User: A phenylalanine sits at the very end of my target chain, its ring available to a binder. The target is an NADP-dependent oxidoreductase domain-containing protein from Sauria, possibly just one domain of it.

Target sequence: QFTPINFCLGTSHQGGYSHDAVVYALQKCGIRHIDTAKRYGCESLLQKAIKESDVKREDLWITTKLWHSDYGYENTKQACLESCKRLGVQYLDLYLVHWPDAQVPGKSNREVRAETWRAMEDLYEKGICRSIGVSNFLINHLEQLKEDCKITPHVNQVSVYAVHLRHLF

Starting 75-residue minibinder: ELNKDSEEKLKILKEIAKEYPKAFKEVLKLVDKYVDDDDDDYMVDVGLLPFDDKLYIMSEFEYGGTYLIDVDELN

The two are predicted to dock like this:
Amino acid sequence: QFTPINFCLGTSHQGGYSHDAVVYALQKCGIRHIDTAKRYGCESLLQKAIKESDVKREDLWITTKLWHSDYGYENTKQACLESCKRLGVQYLDLYLVHWPDAQVPGKSNREVRAETWRAMEDLYEKGICRSIGVSNFLINHLEQLKEDCKITPHVNQVSVYAVHLRHLF
Amino acid sequence: ELNKDSEEKLKILKEIAKEYPKAFKEVLKLVDKYVDDDDDDYMVDVGLLPFDDKLYIMSEFEYGGTYLIDVDELN
């Protein structure tokens, strides 16, 4: 017997943010899973909606994502803390490296990924992030990271078109 | 038509489907529920999430929310 566990609210950069819709989802629809990203620009707005909803932090799962403009060891640590400040939380349930590549002068993408991941590992060890993962990493990115990491990413979340899922499965 | 990046992402998902076929079938049912047959641009995010000593398939539907499917309950 199977039961899907949670309905989760995703916030997309596409449709503009609706405070009332988020509060309604939290208060009336029982949504407890929030999936956002720094790039979406909604983290501070989500803080206000969560506060208005009166849902407790411990009852929420909050995922956000690091944008490639903030990759690198020190930048990643600071960006995570700034996301926590914008969301109004002391910790994240899941923090994701949003994309595998960034343009950093003088460094390869592998070097940038490894430095970024080292910061993610530190955030995990300090308890600031309960889970750490990557997004849209391909097989070669994962193989390289496995050689460079101390902690294997807990998640690789990949975006695919639904039409392709139907054709291949 | 698939580009190279999409093929590799789908290869990752094929491995999940091989390991957890019953749980992955639930993702396909959710696709049928939320995604019209003619919506070629609908994106779904899928990954494995270990949490609280359990393993879930995490699937996010752009307008339908996120589902955690307990792989152990179905296998």

How do they fit together?

Model: All structures here are computed, and every effect comes from comparing modelled interfaces, with nothing measured. That phenylalanine, target F169, meets the binder's first two helices. The first helix also covers target L138 and I139, while the binder's first strand pairs with the target strand carrying V158 and V160.

User: Is the Y34L mutant better, worse or the same as the starting design for binding?

Model: Better, by prediction, so it becomes the current lead. In the second helix, tyrosine only grazes target F7, and leucine makes no lasting contact. The benefit may be indirect: binder V31 gains target L165 and binder E60 forms a salt bridge with target K65, though binder K11 loses target I139.

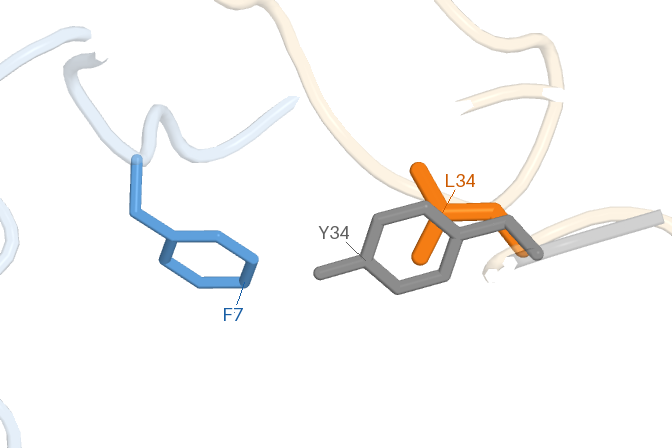
Y34L near target F7, with the old side chain gray, the new one orange and target residues blue. Throughout, dashed lines are the polar contacts of just the one model drawn; the text follows the consensus of the predictions, so the two can differ.

User: Is L49F likely to make the binder stickier?

Model: No, likely unchanged, so leucine stays. This first-strand position keeps target W61 and trades target V155 for L94, apparently an even exchange of hydrophobic contacts.

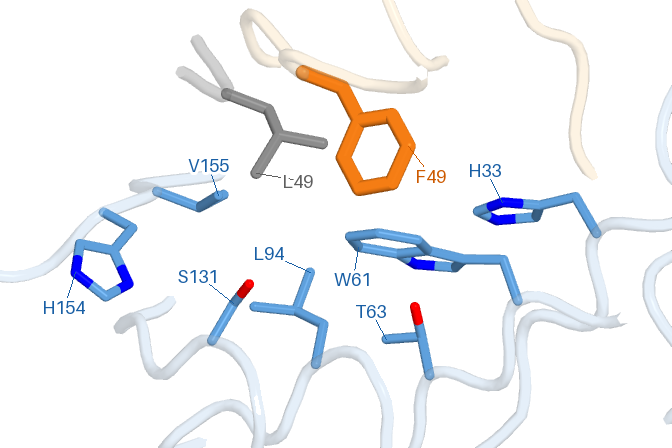
L49F with target W61, L94 and V155.

User: Rate A17E: helps, hurts or neutral?

Model: Neutral in the model, and not kept. Alanine and glutamate both rest against target F169 from the first helix. A new hydrogen bond from binder K14 to the backbone of target L168 brings no evident benefit.

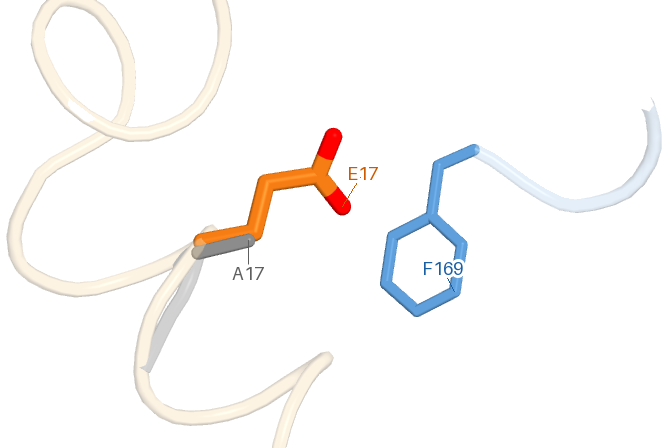
A17E beside target F169.

User: Does L48F undermine what the current lead does well?

Model: Yes, it is predicted to, so leucine remains. Either side chain on the first strand merely brushes target V155 and N156. The ring may disturb the fit elsewhere, since binder V31 loses target L165, binder E60 its salt bridge, and binder T66 a hydrogen bond to target D35.

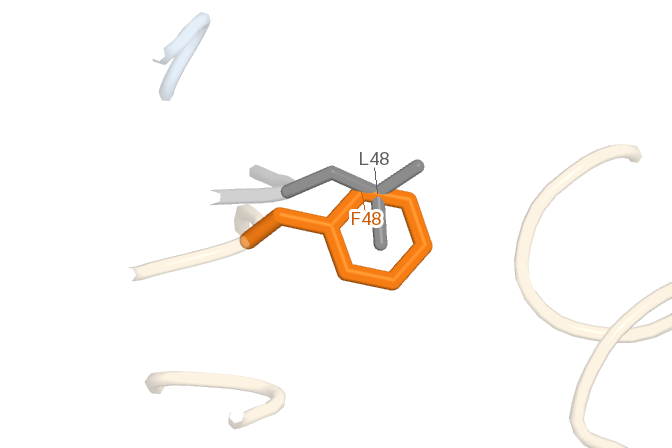
L48F, with no target residue close enough to draw.

User: Gain, loss or no change from I12M?

Model: A predicted gain, making this mutant the current lead. Isoleucine in the first helix touches only target I139, whereas methionine also reaches L138. Its longer, flexible side chain probably covers this hydrophobic pair more fully.

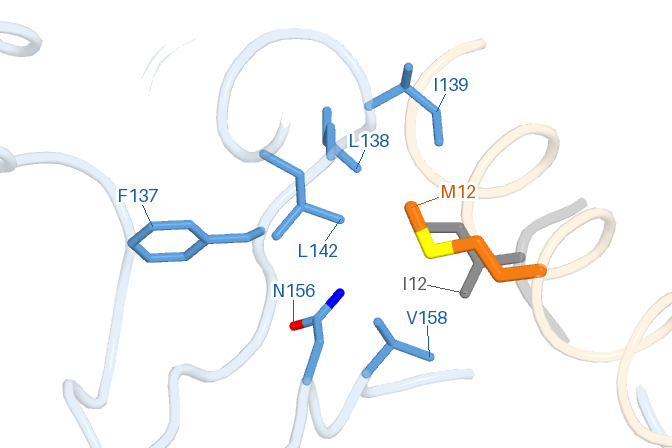
I12M with target L138 and I139.

User: How do D45G and L68F together change affinity?

Model: They probably raise it, and both join the current lead. Glycine in the first strand gives up aspartate's hydrogen bond to target S159. On the third strand, phenylalanine keeps target H33 and trades C8 for W61, while a backbone bond to target N6 disappears. Aromatic contact or removal of a charge could help, but neither replacement is isolated.

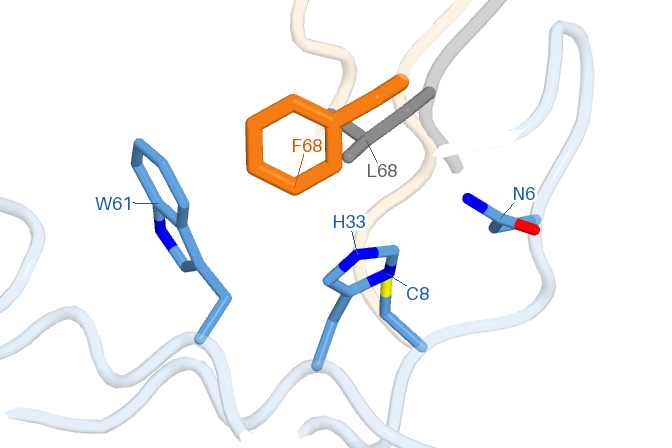
L68F with target N6, C8, H33 and W61.

User: Is Y67I better, worse or the same?

Model: Predicted binding is about the same, so tyrosine stays. It only skims target N6 and F7 from the third strand, and isoleucine makes no persistent contact, so there seems little to lose.

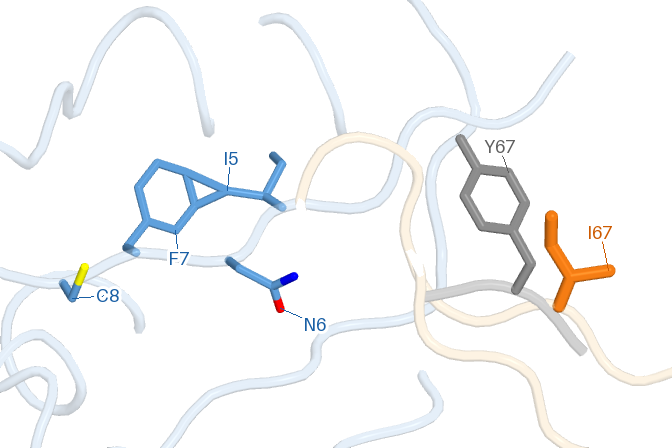
Y67I near target N6 and F7.

User: Would pairing E8I with Y67I make the binder stickier?

Model: No, likely unchanged, and neither is kept. In the first helix, I8 retains contact with target L138 and I139 but loses glutamate's hydrogen bond to the I139 backbone. Binder I67 now meets target I5 and F7. Added hydrophobic contact may offset the missing bond.

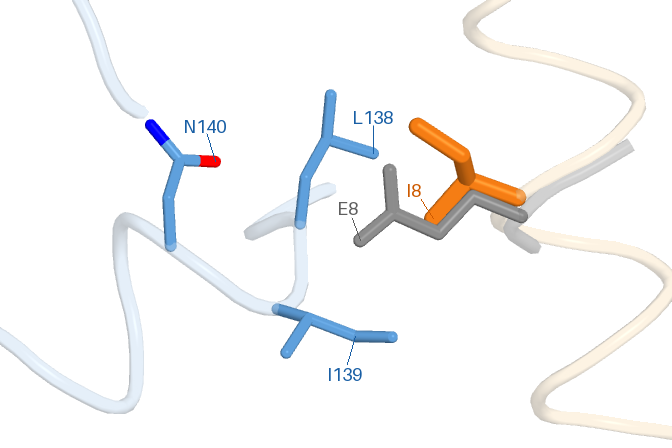
E8I with target L138, I139 and N140.

User: Does M43K help, hurt or do neither?

Model: It hurts predicted binding badly and is dropped. Methionine on the first strand lies along target S159, V160 and Y161, and lysine loses S159. A charge may be awkward here in this design, but that small contact change hardly explains so large a drop.

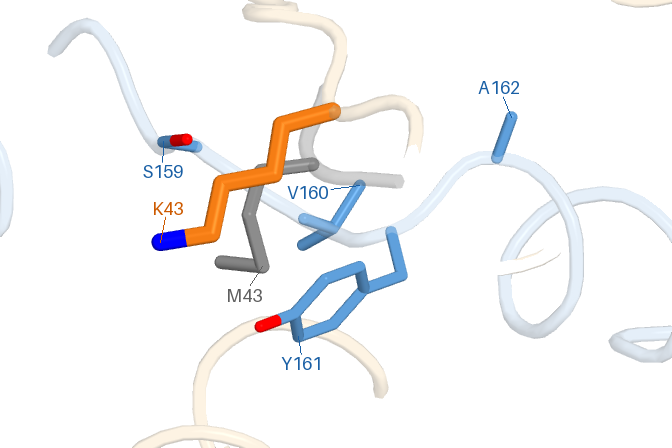
M43K with target S159, V160 and Y161.

User: Does L13P undermine the current lead?

Model: Yes, severely in the model, so leucine stays. Proline still touches target V158 and V160, but it lacks a backbone amide hydrogen and probably distorts the first helix. Consistent with that, binder L2 loses target H164, and binder D5 and E8 lose target L138.

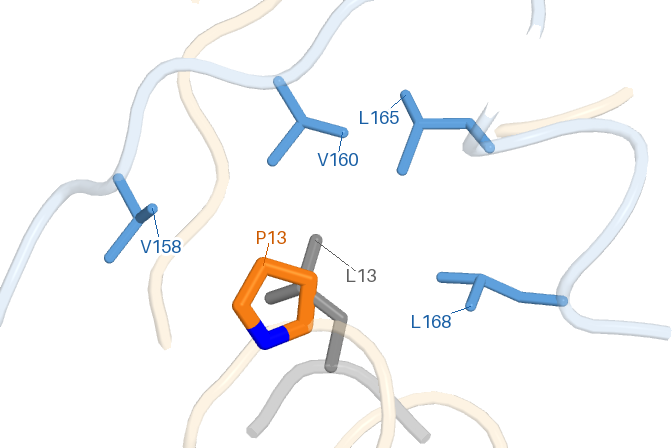
L13P with target V158 and V160.

User: Gain, loss or no change from E60Q with I69M?

Model: No predicted change, so neither carries forward. On the second strand, glutamine removes a like-charge clash with target D35 but also the salt bridge to target K65, effects that may cancel. Binder M69 reaches target F2, where isoleucine had no stable contact, without evident reward.

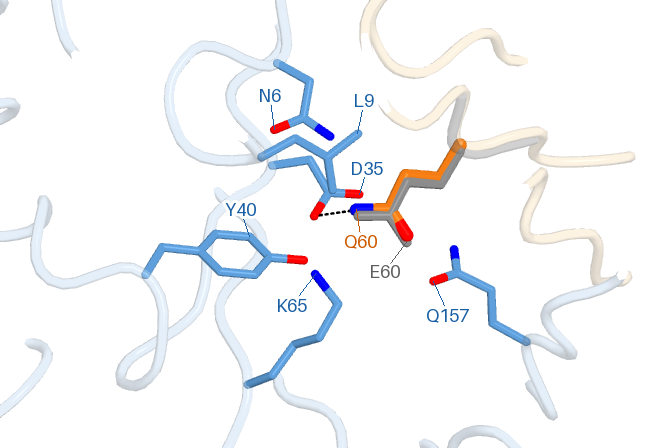
E60Q with target D35 and K65.

User: What do D37E and E60T do to affinity?

Model: They probably raise it, and this mutant becomes the current lead. Binder loop position 37 loses its salt bridge to target R166. T60 gives up the bridge to target K65 but hydrogen-bonds to target D35 and Q157, so a short, neutral hydroxyl plausibly suits that acidic neighbourhood. Binder L10, L13 and K14 also gain target F169. The credit belongs to the pair.

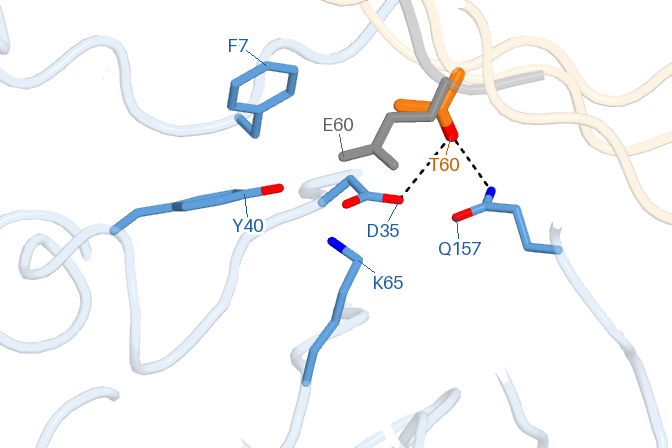
E60T with target D35, K65 and Q157.

User: On this background, is M43K better, worse or the same?

Model: About the same by prediction, and methionine stays. Lysine now touches only target Y161, losing both S159 and V160, yet the earlier penalty is absent. Its cost seems to depend on the rest of the design, in a way these contacts don't explain.

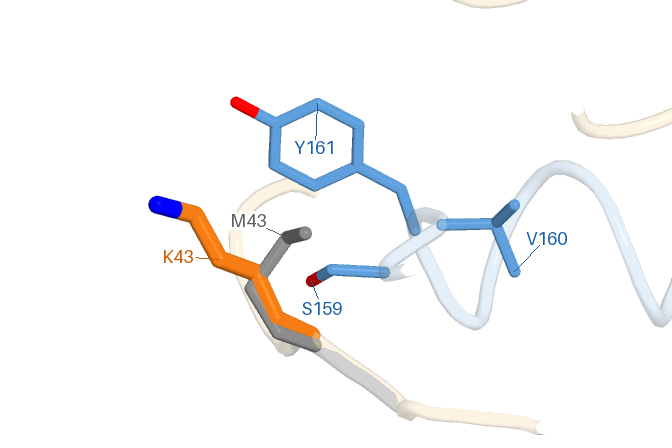
M43K with target S159, V160 and Y161.

User: Are M12I and Y42E likely to make it stickier?

Model: No, likely less sticky, so both are dropped. I12 loses target L138, binder E8 loses target I139, and binder T60 loses its bond to target D35. Loop position 42 keeps its backbone bond to target A162. This fits the earlier preference for methionine, though Y42E may contribute.

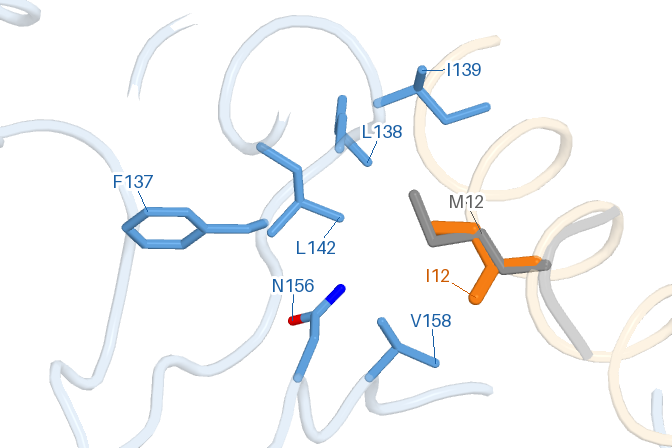
M12I with target L138 and I139.

User: How would you rate K14W with F68G?

Model: The pair hurts in the model and is not kept. Tryptophan in the first helix adds target L168 to its F169 contact, but binder L10 and L13 lose F169. Glycine gives up the ring nestled against target F2, H33 and W61. Crowding in one place and a gap in the other could each be responsible.

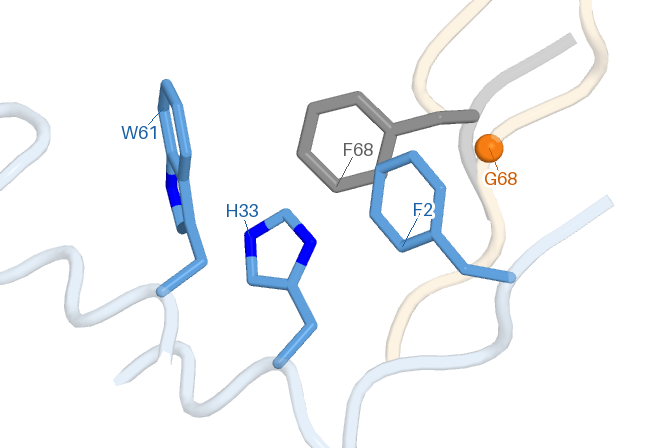
F68G with target F2, H33 and W61.

User: Does K9F undermine the current lead?

Model: Yes, predicted binding falls sharply, so lysine stays. From the first helix it hydrogen-bonds to target N136 and lies against L138 and V158. Phenylalanine cannot make that bond and settles against target V158, V160 and L165 as the whole binder shifts. Lysine's polar tip may help hold the helix in position.

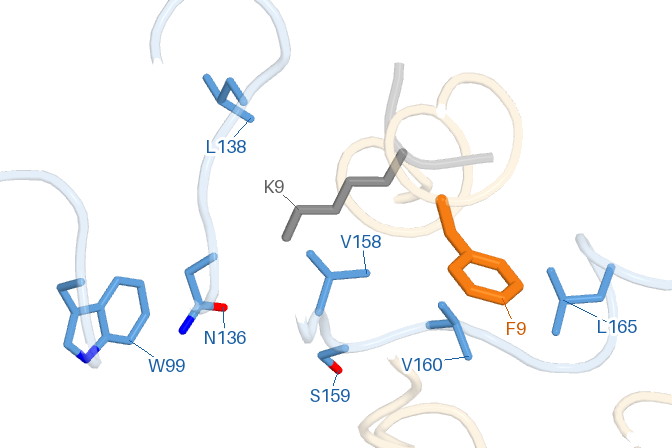
K9F with target N136, L138, V158, V160 and L165.

User: Gain, loss or no change from E8R with Y42H?

Model: A predicted loss, leaving the current lead in place. R8 keeps target L138 but loses I139 and its backbone hydrogen bond, and binder M12 loses target L138. H42 preserves the backbone bond to target A162. The disturbed helix contacts are a plausible cause, but histidine's share is unknown.

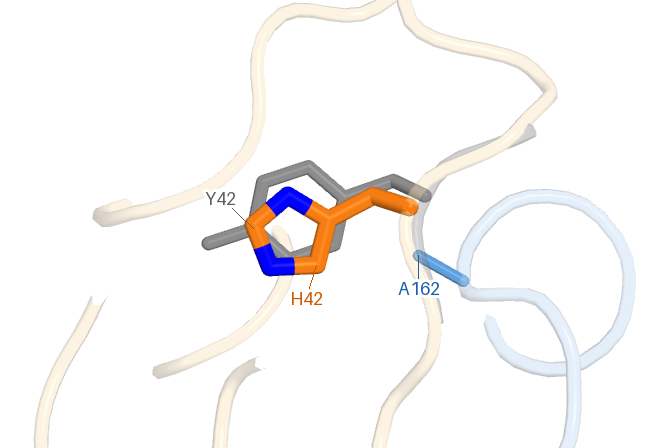
Y42H beside target A162.

User: How do E8N and K9P change affinity?

Model: They probably lower it greatly, and neither is kept. N8 loses target L138 and the backbone bond to I139, while P9 loses the bond to target N136. The binder shifts, with its L10 leaving target V160 and H164. Proline may distort the helix, although the two replacements cannot be separated.

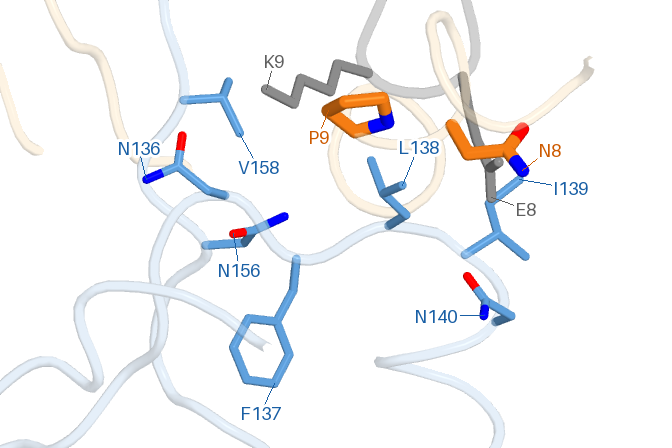
K9P and E8N with target N136, L138, I139 and V158.

User: Which design comes out best, and what does this target want?

Model: The best carries I12M, Y34L, D37E, D45G, E60T and L68F. It is predicted to bind far better than the start, with a confidently modelled interface.

Final sequence: ELNKDSEEKLKMLKEIAKEYPKAFKEVLKLVDKLVDEDDDDYMVGVGLLPFDDKLYIMSTFEYGGTYFIDVDELN

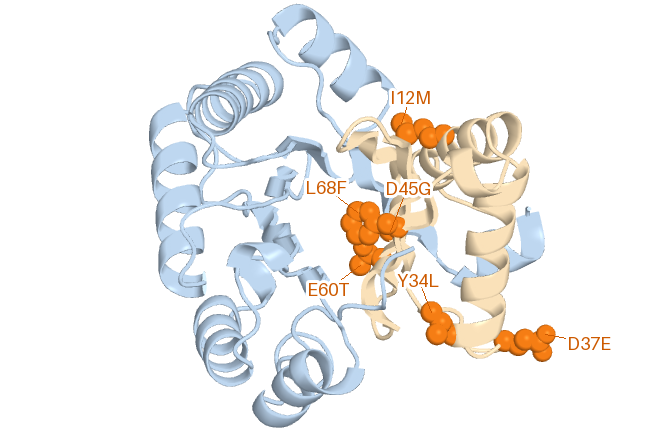
The final complex, with the target pale blue, the binder pale orange and side chains that differ from the start as orange spheres.

The predictions favor an intact first helix, with lysine at binder position 9 bonding to target N136, methionine at 12 spanning target L138 and I139, and leucines at 10 and 13 against target V160 and F169. Binder Y42, V44 and V46 supply backbone bonds to target A162, V160 and V158, and binder D32 pairs with target R166, though these bonds are not tested individually.

With less certainty, because they come from paired replacements, the models favor threonine at binder position 60 by target D35 and Q157, and an aromatic ring at 68 against target F2, H33 and W61. Methionine is the safer choice at binder 43, and leucine outdoes tyrosine at 34. They disfavor proline in the first helix and phenylalanine at binder positions 9 and 48.